# Mutations in a minibinder against RecX

The starting design was a 94-residue minibinder that rested its fourth and fifth helices against RecX, a regulator of RecA from Pseudomonadota. All structures and binding outcomes described here came from computation, and none from experiment.

Target sequence: MQELTSEQIDIRRAALGLLARREHSCKELLDKIVRRFPGKIDLIKEEVGFLSYEGLQSDARLAEVYVRSRAGQGRGLEKIRAELKNKGVRDKEIKTALLQCGVDWLENLNRISSRRFGNTRPENARERAKRSRFFRQRGFSFDEIATLF

Starting binder: DREAREFLDALEEVLEEIIANAAPDSRLGRDAREILELLRRFRRGGGRRRELREFARRAPRGFNRHFFREAIEILSAASRRRLIRVAYFLSSVQ

Modelled complex:
């Protein structure tokens, strides 16, 4: 391993400090670290690239943890996918995390419905549409929501 | 000093798991055993200046990029988190 400059050490330390608290995507690290080291984006990309090669940073691990955490908070699959895309995680890694998470999305939907609306049925088409919009906003698909009614 | 103790505990736990999972004749296994021996001598010596100096001189050479990459492949999820904390502390002490 080649010796690092003082600046490279500082960038590496900043990235590892973030990773020590939780998993981060590569994009998340770049966005956060560039604010501390303005004008150094190429150097930051290089150092984050080394961390990814070392396996200390992993988009796949970030995706796995993120899916479990957000599903546990009642967020639906479609919204979780969009959020991971915004974090720069590639589609392949998102698909893998969603397939391997072990989340029962319909069970989660039923739990959220009971918490928000109780065990009541919608009184009319207007109420049904209102509830559907609520679940859609949380990231549940139309097909999933249809199972409630 | 609590941070240093936590670092040493995390490092020892990670090294023990690496040794248990790595092939006996692998470079990863040999490097992990060398570092663990240095760590244990330092800890047995109560942090004496000679033992600390030897650990500080020799142990960082074993924490190259290939070490991290190979270790990550065989460590549990919990130990991967510990390894990240170890790497952070090493970068902090230069």
């Amino acid at each position: 391993m080649q010796e690092l400059t003082s600046e490279q050490i500082d960038i590496r330390r900043a990235a590892l400090g973030l990773l020590a608290r939780r998993e981060h995507s590569c994009k998340e690290l770049l966005d956060k670290i560039v604010r501390r080291f303005p004008g150094k984006i190429d150097l930051i990309k290089e150092e984050v690239g080394f961390l990814s090669y070392e396996g200390l940073q992993s988009d796949a691990r970030l995706a796995e943890v993120y899916v479990r955490s957000r599903a546990g908070q009642g967020r639906g699959l479609e919204k979780i996918r969009a959020e991971l895309k915004n974090k720069g995680v590639r589609d392949k890694e998102i698909k893998t995390a969603l397939l391997q998470c072990g989340v029962d999305w319909l069970e989660n939907l039923n739990r959220i419905s009971s918490r928000r609306f109780g065990n009541t049925r919608p009184e009319n088409a207007r109420e049904r549409a209102k509830r559907s919009r609520f679940f859609r906003q949380r990231g549940f698909s139309f097909d999933e929501i249809a199972t409630l009614f | 000093d609590r941070e240093a103790r936590e670092f040493l505990d995390a490092l020892e736990e990670v090294l023990e798991e690496i040794i248990a999972n790595a092939a006996p004749d692998s470079r990863l296994g040999r490097d992990a055993r060398e570092i663990l021996e240095l760590l244990r001598r330092f800890r047995r010596g109560g942090g004496r200046r000679r033992e600390l100096r030897e650990f500080a001189r020799r142990a960082p050479r074993g924490f190259n990029r290939h070490f991290f990459r190979e270790a990550i492949e065989i460590l549990s999820a919990a130990s991967r988190r510990r390894l990240i904390r170890v790497a952070y502390f090493l970068s902090s002490v230069q």

On binder helix 4, Arg65 formed a salt bridge with target Glu54, and Arg69 hydrogen-bonded to the backbone of target Tyr53. Phe68 and Ile72 covered the target stretch from Glu54 into the Gly55–Leu56 loop. Binder helix 5 ran along the target helix bearing Arg13, Leu16, Gly17, Leu19 and Ala20, meeting it through Arg81, Ile84, Ala87, Tyr88 and Ser91. Binder Leu83 touched target Leu56, and binder Arg80 lay near target Arg61.

Each mutant was made from the current lead, initially the starting design, and compared with it.

## F68L and I84Y

With F68L and I84Y together, predicted affinity fell sharply. Binder Phe68 had lain against target Glu54 and Leu56, and Ile84 against Leu19, Ala20 and Leu56. The mutant could not be placed reliably on the target, leaving no new contacts to read. A bulky, hydroxyl-bearing tyrosine may have fitted poorly in that nonpolar patch, but this mutant alone could not separate the mutations. Both were dropped.

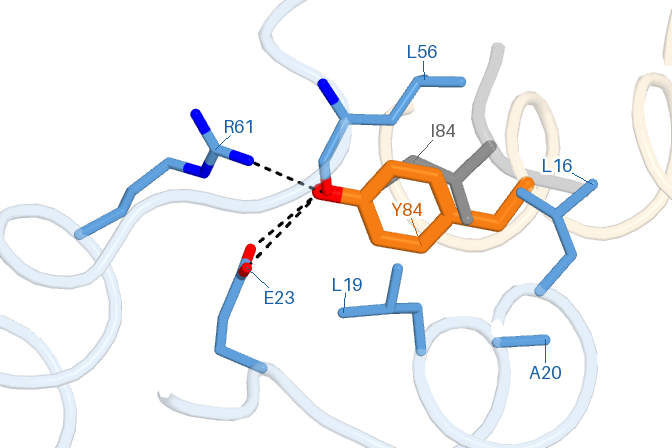
I84Y near target Leu19, Ala20 and Leu56, with the old side chain in gray, the new one in orange and target residues in blue. Only one of the repeated predictions is pictured each time, with dashes for its possible hydrogen bonds; only those that persist from model to model count as bonds in the text.

## I72T

I72T improved predicted binding. On helix 4, isoleucine had made only packing contacts, with target Gly55 and Leu56. Threonine stayed against Gly55 and added a hydrogen bond to the backbone of Glu54, while binder His66 gained contact with target Tyr53. Threonine is branched like isoleucine but carries a hydroxyl, which probably suited the exposed backbone where the target helix ended. This mutant became the current lead.

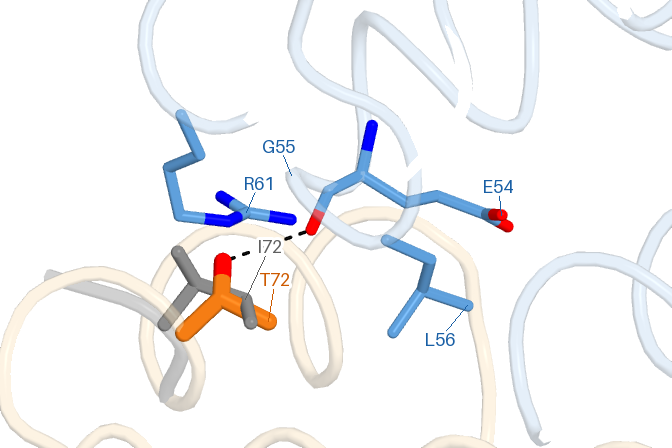
I72T beside target Glu54, Gly55 and Leu56.

## F63L and S91Q

For F63L with S91Q, computed binding stayed about level. Binder position 63, in a loop, made no lasting target contact with either side chain. In the current lead, Ser91 only grazed target Ile9, Arg13 and Leu16. The longer glutamine lay against Arg12 and Arg13 and hydrogen-bonded to Arg12. A bond at the rim may have gained little over bonding to water. Neither mutation was kept.

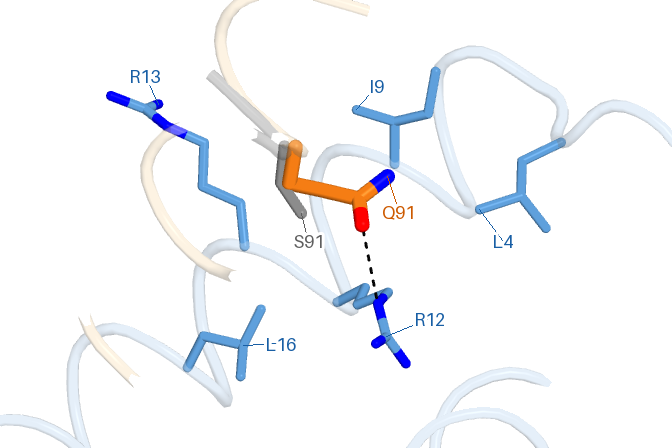
S91Q near target Ile9, Arg12, Arg13 and Leu16.

## Y88K

Predicted binding with Y88K held. On helix 5, the tyrosine had covered target Arg13, Leu16 and Gly17, and lysine retained the last two. Its long hydrocarbon stem apparently stood in for much of the ring. The current lead kept Tyr88.

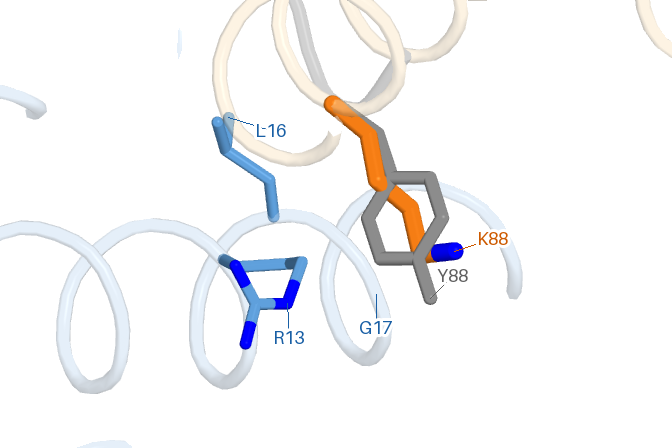
Y88K beside target Arg13, Leu16 and Gly17.

## P60T and R81F

Given P60T and R81F, the mutant was expected to bind better than the current lead. Position 60, on binder helix 3, had no stable target contact before or after. In the current lead, Arg81 hydrogen-bonded to the backbone of target Ala20 and Arg21, whereas phenylalanine packed against Ala20 and Arg22.

The ring plausibly buried more nonpolar surface while removing a positive charge from an arginine-rich neighborhood. Replacing proline could also have steadied helix 3, so neither mutation could take sole credit. Both joined I72T in the current lead.

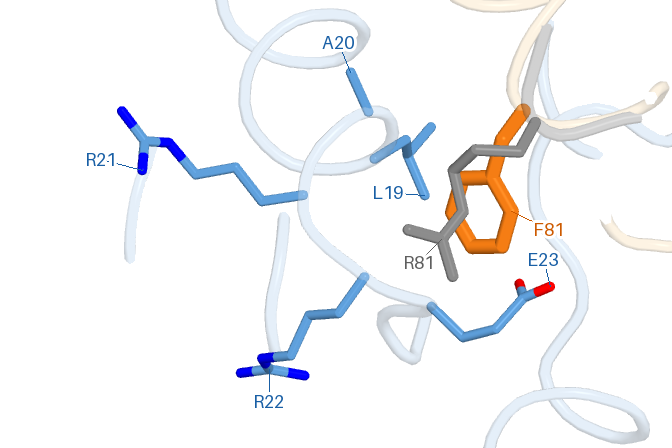
R81F beside target Ala20, Arg21 and Arg22.

## A4I

Modelled binding under A4I was preserved. Neither alanine nor isoleucine at this position on binder helix 1 engaged the target, so the added bulk had nothing on RecX to cover. The mutation was not carried forward.

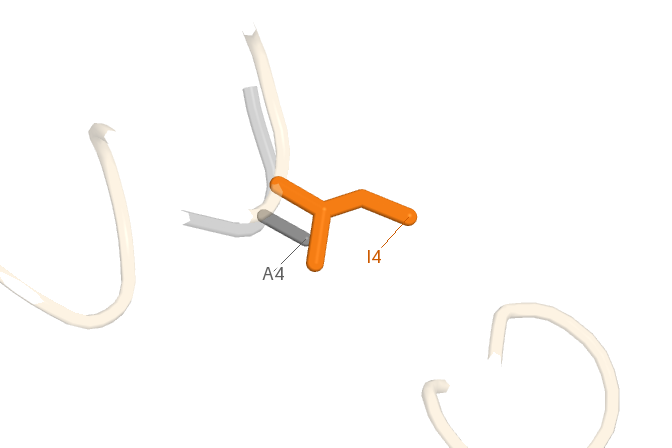
A4I, with no target residue near enough to be drawn.

## H66E and F68L

When the binder carried H66E and F68L, its predicted affinity held steady. His66 had both packed against and hydrogen-bonded to target Tyr53, and glutamate kept only the hydrogen bond. Leucine at binder position 68 still touched target Glu54 but no longer reached Leu56. Helix 4 seemed to tolerate this thinner packing, and the current lead was unchanged.

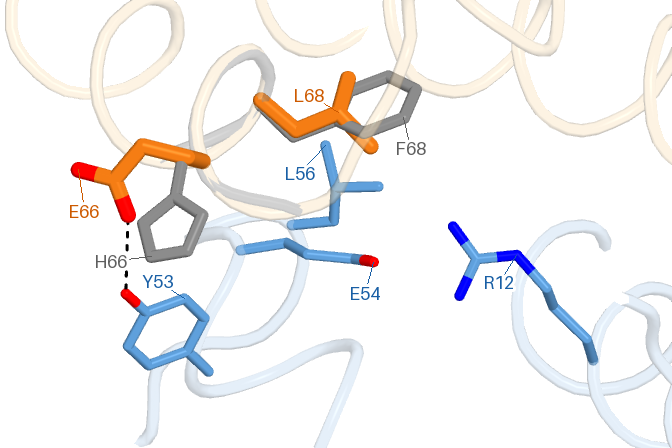
H66E and F68L near target Tyr53, Glu54 and Leu56.

## S79A

S79A had no appreciable effect on computed binding. Although it lay on binder helix 5, position 79 held no contact with the target as serine or alanine. Alanine generally favors helices, but no benefit showed here, and serine stayed.

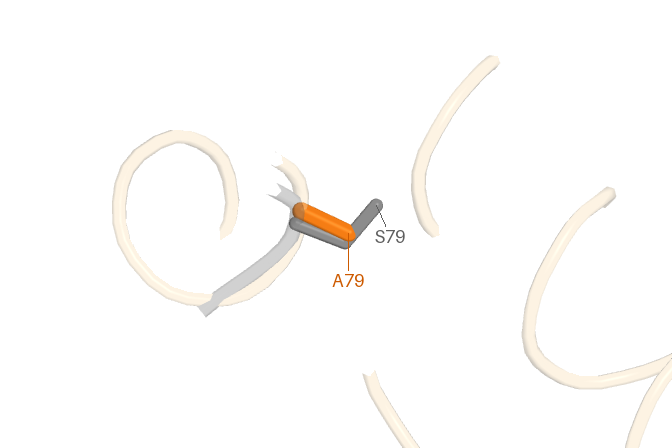
S79A, with no target residue close enough to appear.

## A87L and S91T

For A87L with S91T, predicted binding stayed where it was. Binder Ala87 had touched target Leu16, and leucine reached Leu56 as well, but binder Leu83 lost its own contact with Leu56. Where Ser91 had brushed target Ile9 and Arg13, threonine packed against Arg13 and made a hydrogen bond to it involving the backbone. The gains and the loss may have cancelled. Neither mutation was adopted.

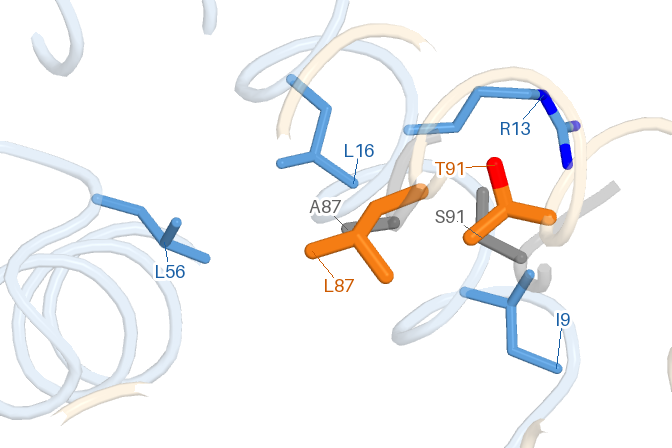
A87L and S91T near target Arg13, Leu16 and Leu56.

## E51D and H66E

Modelled binding with E51D and H66E was essentially unchanged. Position 51, on binder helix 3, stayed out of the interface. This time Glu66 retained both the hydrogen bond and the packing that histidine had with target Tyr53. Either side chain can partner a tyrosine hydroxyl, which may explain the tolerance. The current lead stood.

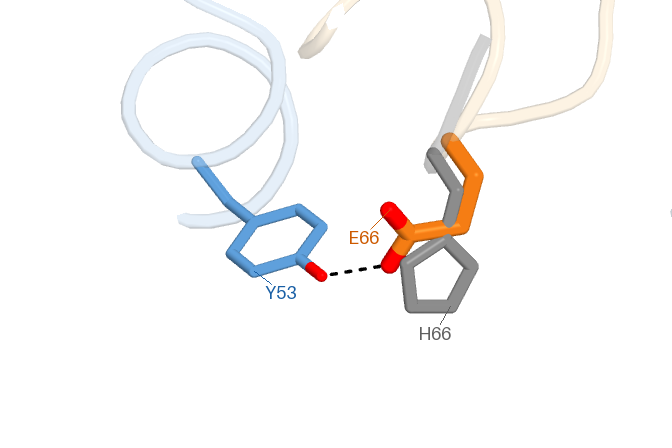
H66E beside target Tyr53.

## F68L

Given F68L alone, the mutant was expected to match the current lead. Leucine again kept the contact with target Glu54 and gave up Leu56, so the ring appeared dispensable. That pointed to I84Y as the likelier cause of the first mutant's large drop, although the lead had changed since then and I84Y was never tried alone. Phe68 was retained.

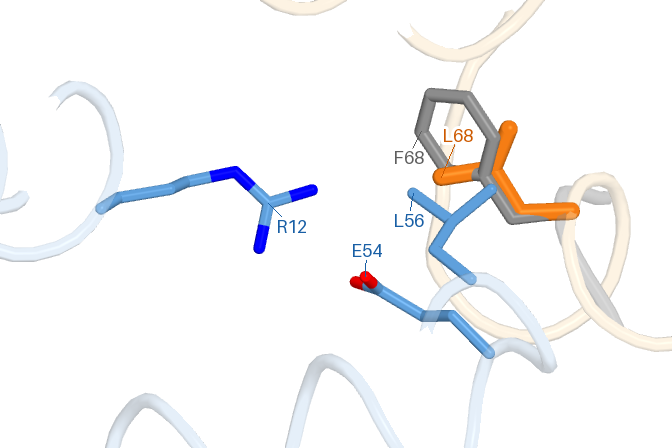
F68L near target Glu54 and Leu56.

## S92D

Predicted binding under S92D was maintained. Near the binder's C terminus, serine had only skimmed target Arg13, and aspartate packed against it. Despite their opposite charges, no salt bridge appeared, perhaps because this edge was open to water. The mutation was left out.

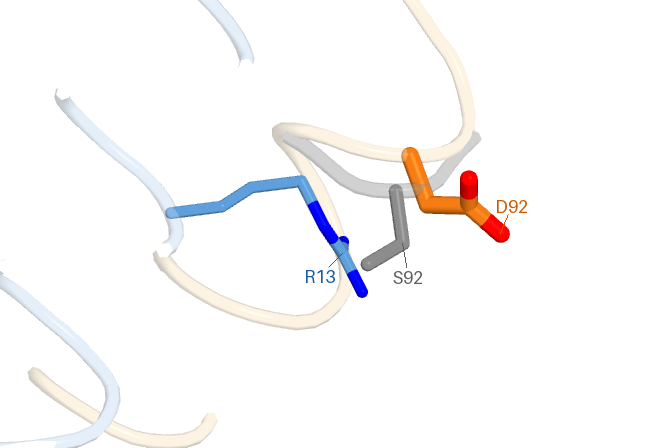
S92D beside target Arg13.

## Y88R

With Y88R in the binder, expected affinity remained about the same. Like lysine, arginine gave up the tyrosine's contact with target Arg13 and stayed against Leu16 and Gly17. This again suggested that a long side chain could serve without being aromatic. The current lead did not change.

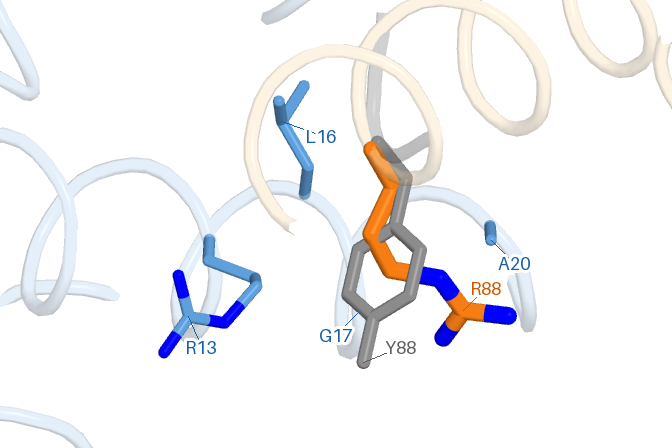
Y88R near target Arg13, Leu16, Gly17 and Ala20.

## R80K

R80K weakened predicted binding. On binder helix 5, both arginine and lysine packed against target Arg61 and put a positive charge close to it, so the contacts did not explain the loss. One possibility was that arginine's flat, charge-spreading guanidinium group sat against another arginine more comfortably than lysine's compact charge did. Arg80 stayed.

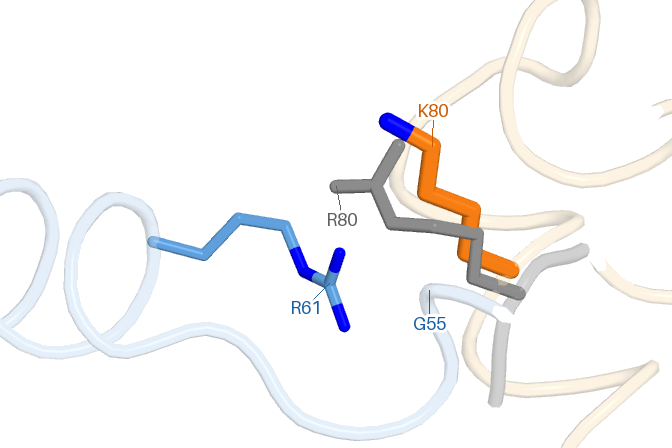
R80K near target Gly55 and Arg61.

## R80E and F81S

For R80E with F81S, computed binding dropped steeply. Glutamate replaced the like-charge pairing with a salt bridge to target Arg61. Serine, however, lost the packing that Phe81 had made against target Ala20 and Arg22, and binder Ile84 lost contact with target Leu16.

The lost packing may have outweighed the salt bridge. Since lysine had also been unfavorable at position 80, removing the arginine could have contributed too. Both mutations were discarded.

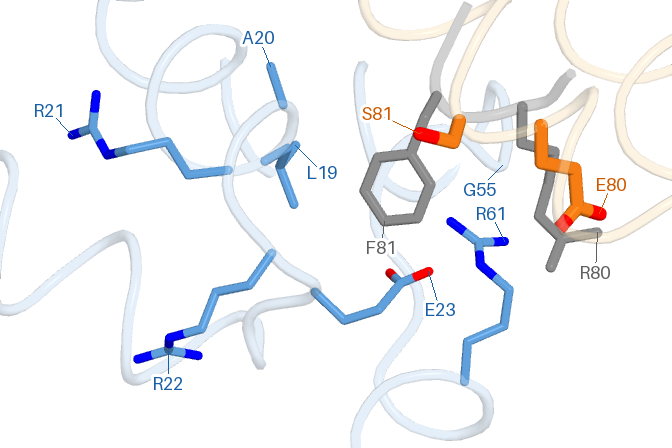
R80E and F81S near target Ala20, Arg22 and Arg61.

## R69N and Y88S

Predicted binding with R69N and Y88S was much worse. Asparagine at binder position 69 preserved the hydrogen bonds to the backbone of target Tyr53 and Glu54, and the packing against Tyr53, but no longer packed against Glu54. Ser88 touched only target Leu16, giving up Arg13 and Gly17. Binder Arg65 gained a salt bridge with target Glu47, which evidently did not compensate.

Shortening side chains on both interface helices probably left too much target surface uncovered, though the share of each mutation was unknown. Neither was kept.

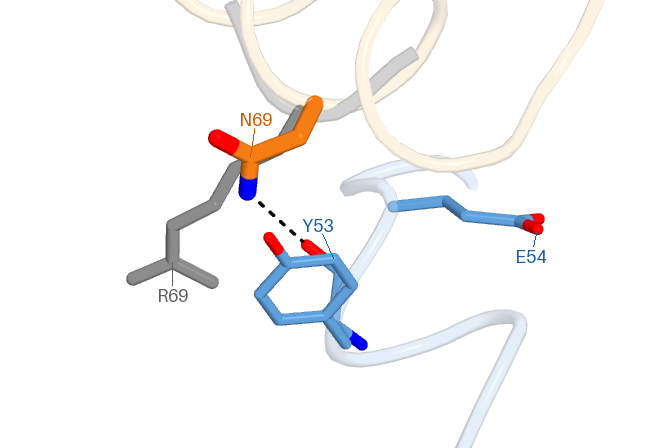
R69N beside target Tyr53 and Glu54.

## The final design

The best design overall carried P60T, I72T and R81F. It was predicted to bind far better than the starting design, and its interface was modelled with confidence.

Final binder: DREAREFLDALEEVLEEIIANAAPDSRLGRDAREILELLRRFRRGGGRRRELREFARRATRGFNRHFFREATEILSAASRFRLIRVAYFLSSVQ

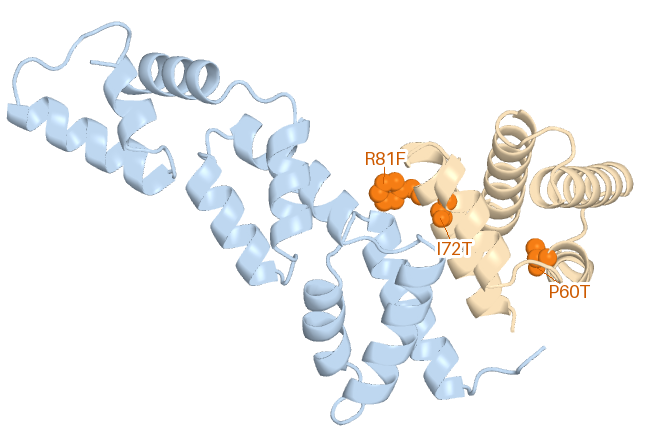
The final complex, with the target in pale blue, the binder in pale orange and the side chains that differ from the start as orange spheres.

## What the predictions favored against RecX

On binder helix 4, the predictions favored polar groups matched to target Tyr53 and Glu54. Threonine at 72, bonding to the target backbone, was the only gain traced to a single mutation. The best design also kept Arg65 for its salt bridge and Arg69 for backbone bonding and packing. Position 66 accepted histidine or glutamate, and position 68 phenylalanine or leucine.

On helix 5, they favored nonpolar cover from Leu83, Ile84 and Ala87 over the patch formed by target Leu16, Leu19, Ala20 and Leu56. Phenylalanine at 81 appeared to suit target Ala20 and Arg22, though it arrived together with P60T. Position 88 accepted a long side chain, whether tyrosine, lysine or arginine. Position 80 preferred arginine to lysine, despite the like charge of target Arg61.

The changes to avoid were R80K and the pairs F68L/I84Y, R80E/F81S and R69N/Y88S. These pairs suggested caution about enlarging position 84 or shortening 69, 81 and 88, even when a new salt bridge appeared. Extra contacts at binder positions 91 and 92 brought no predicted gain.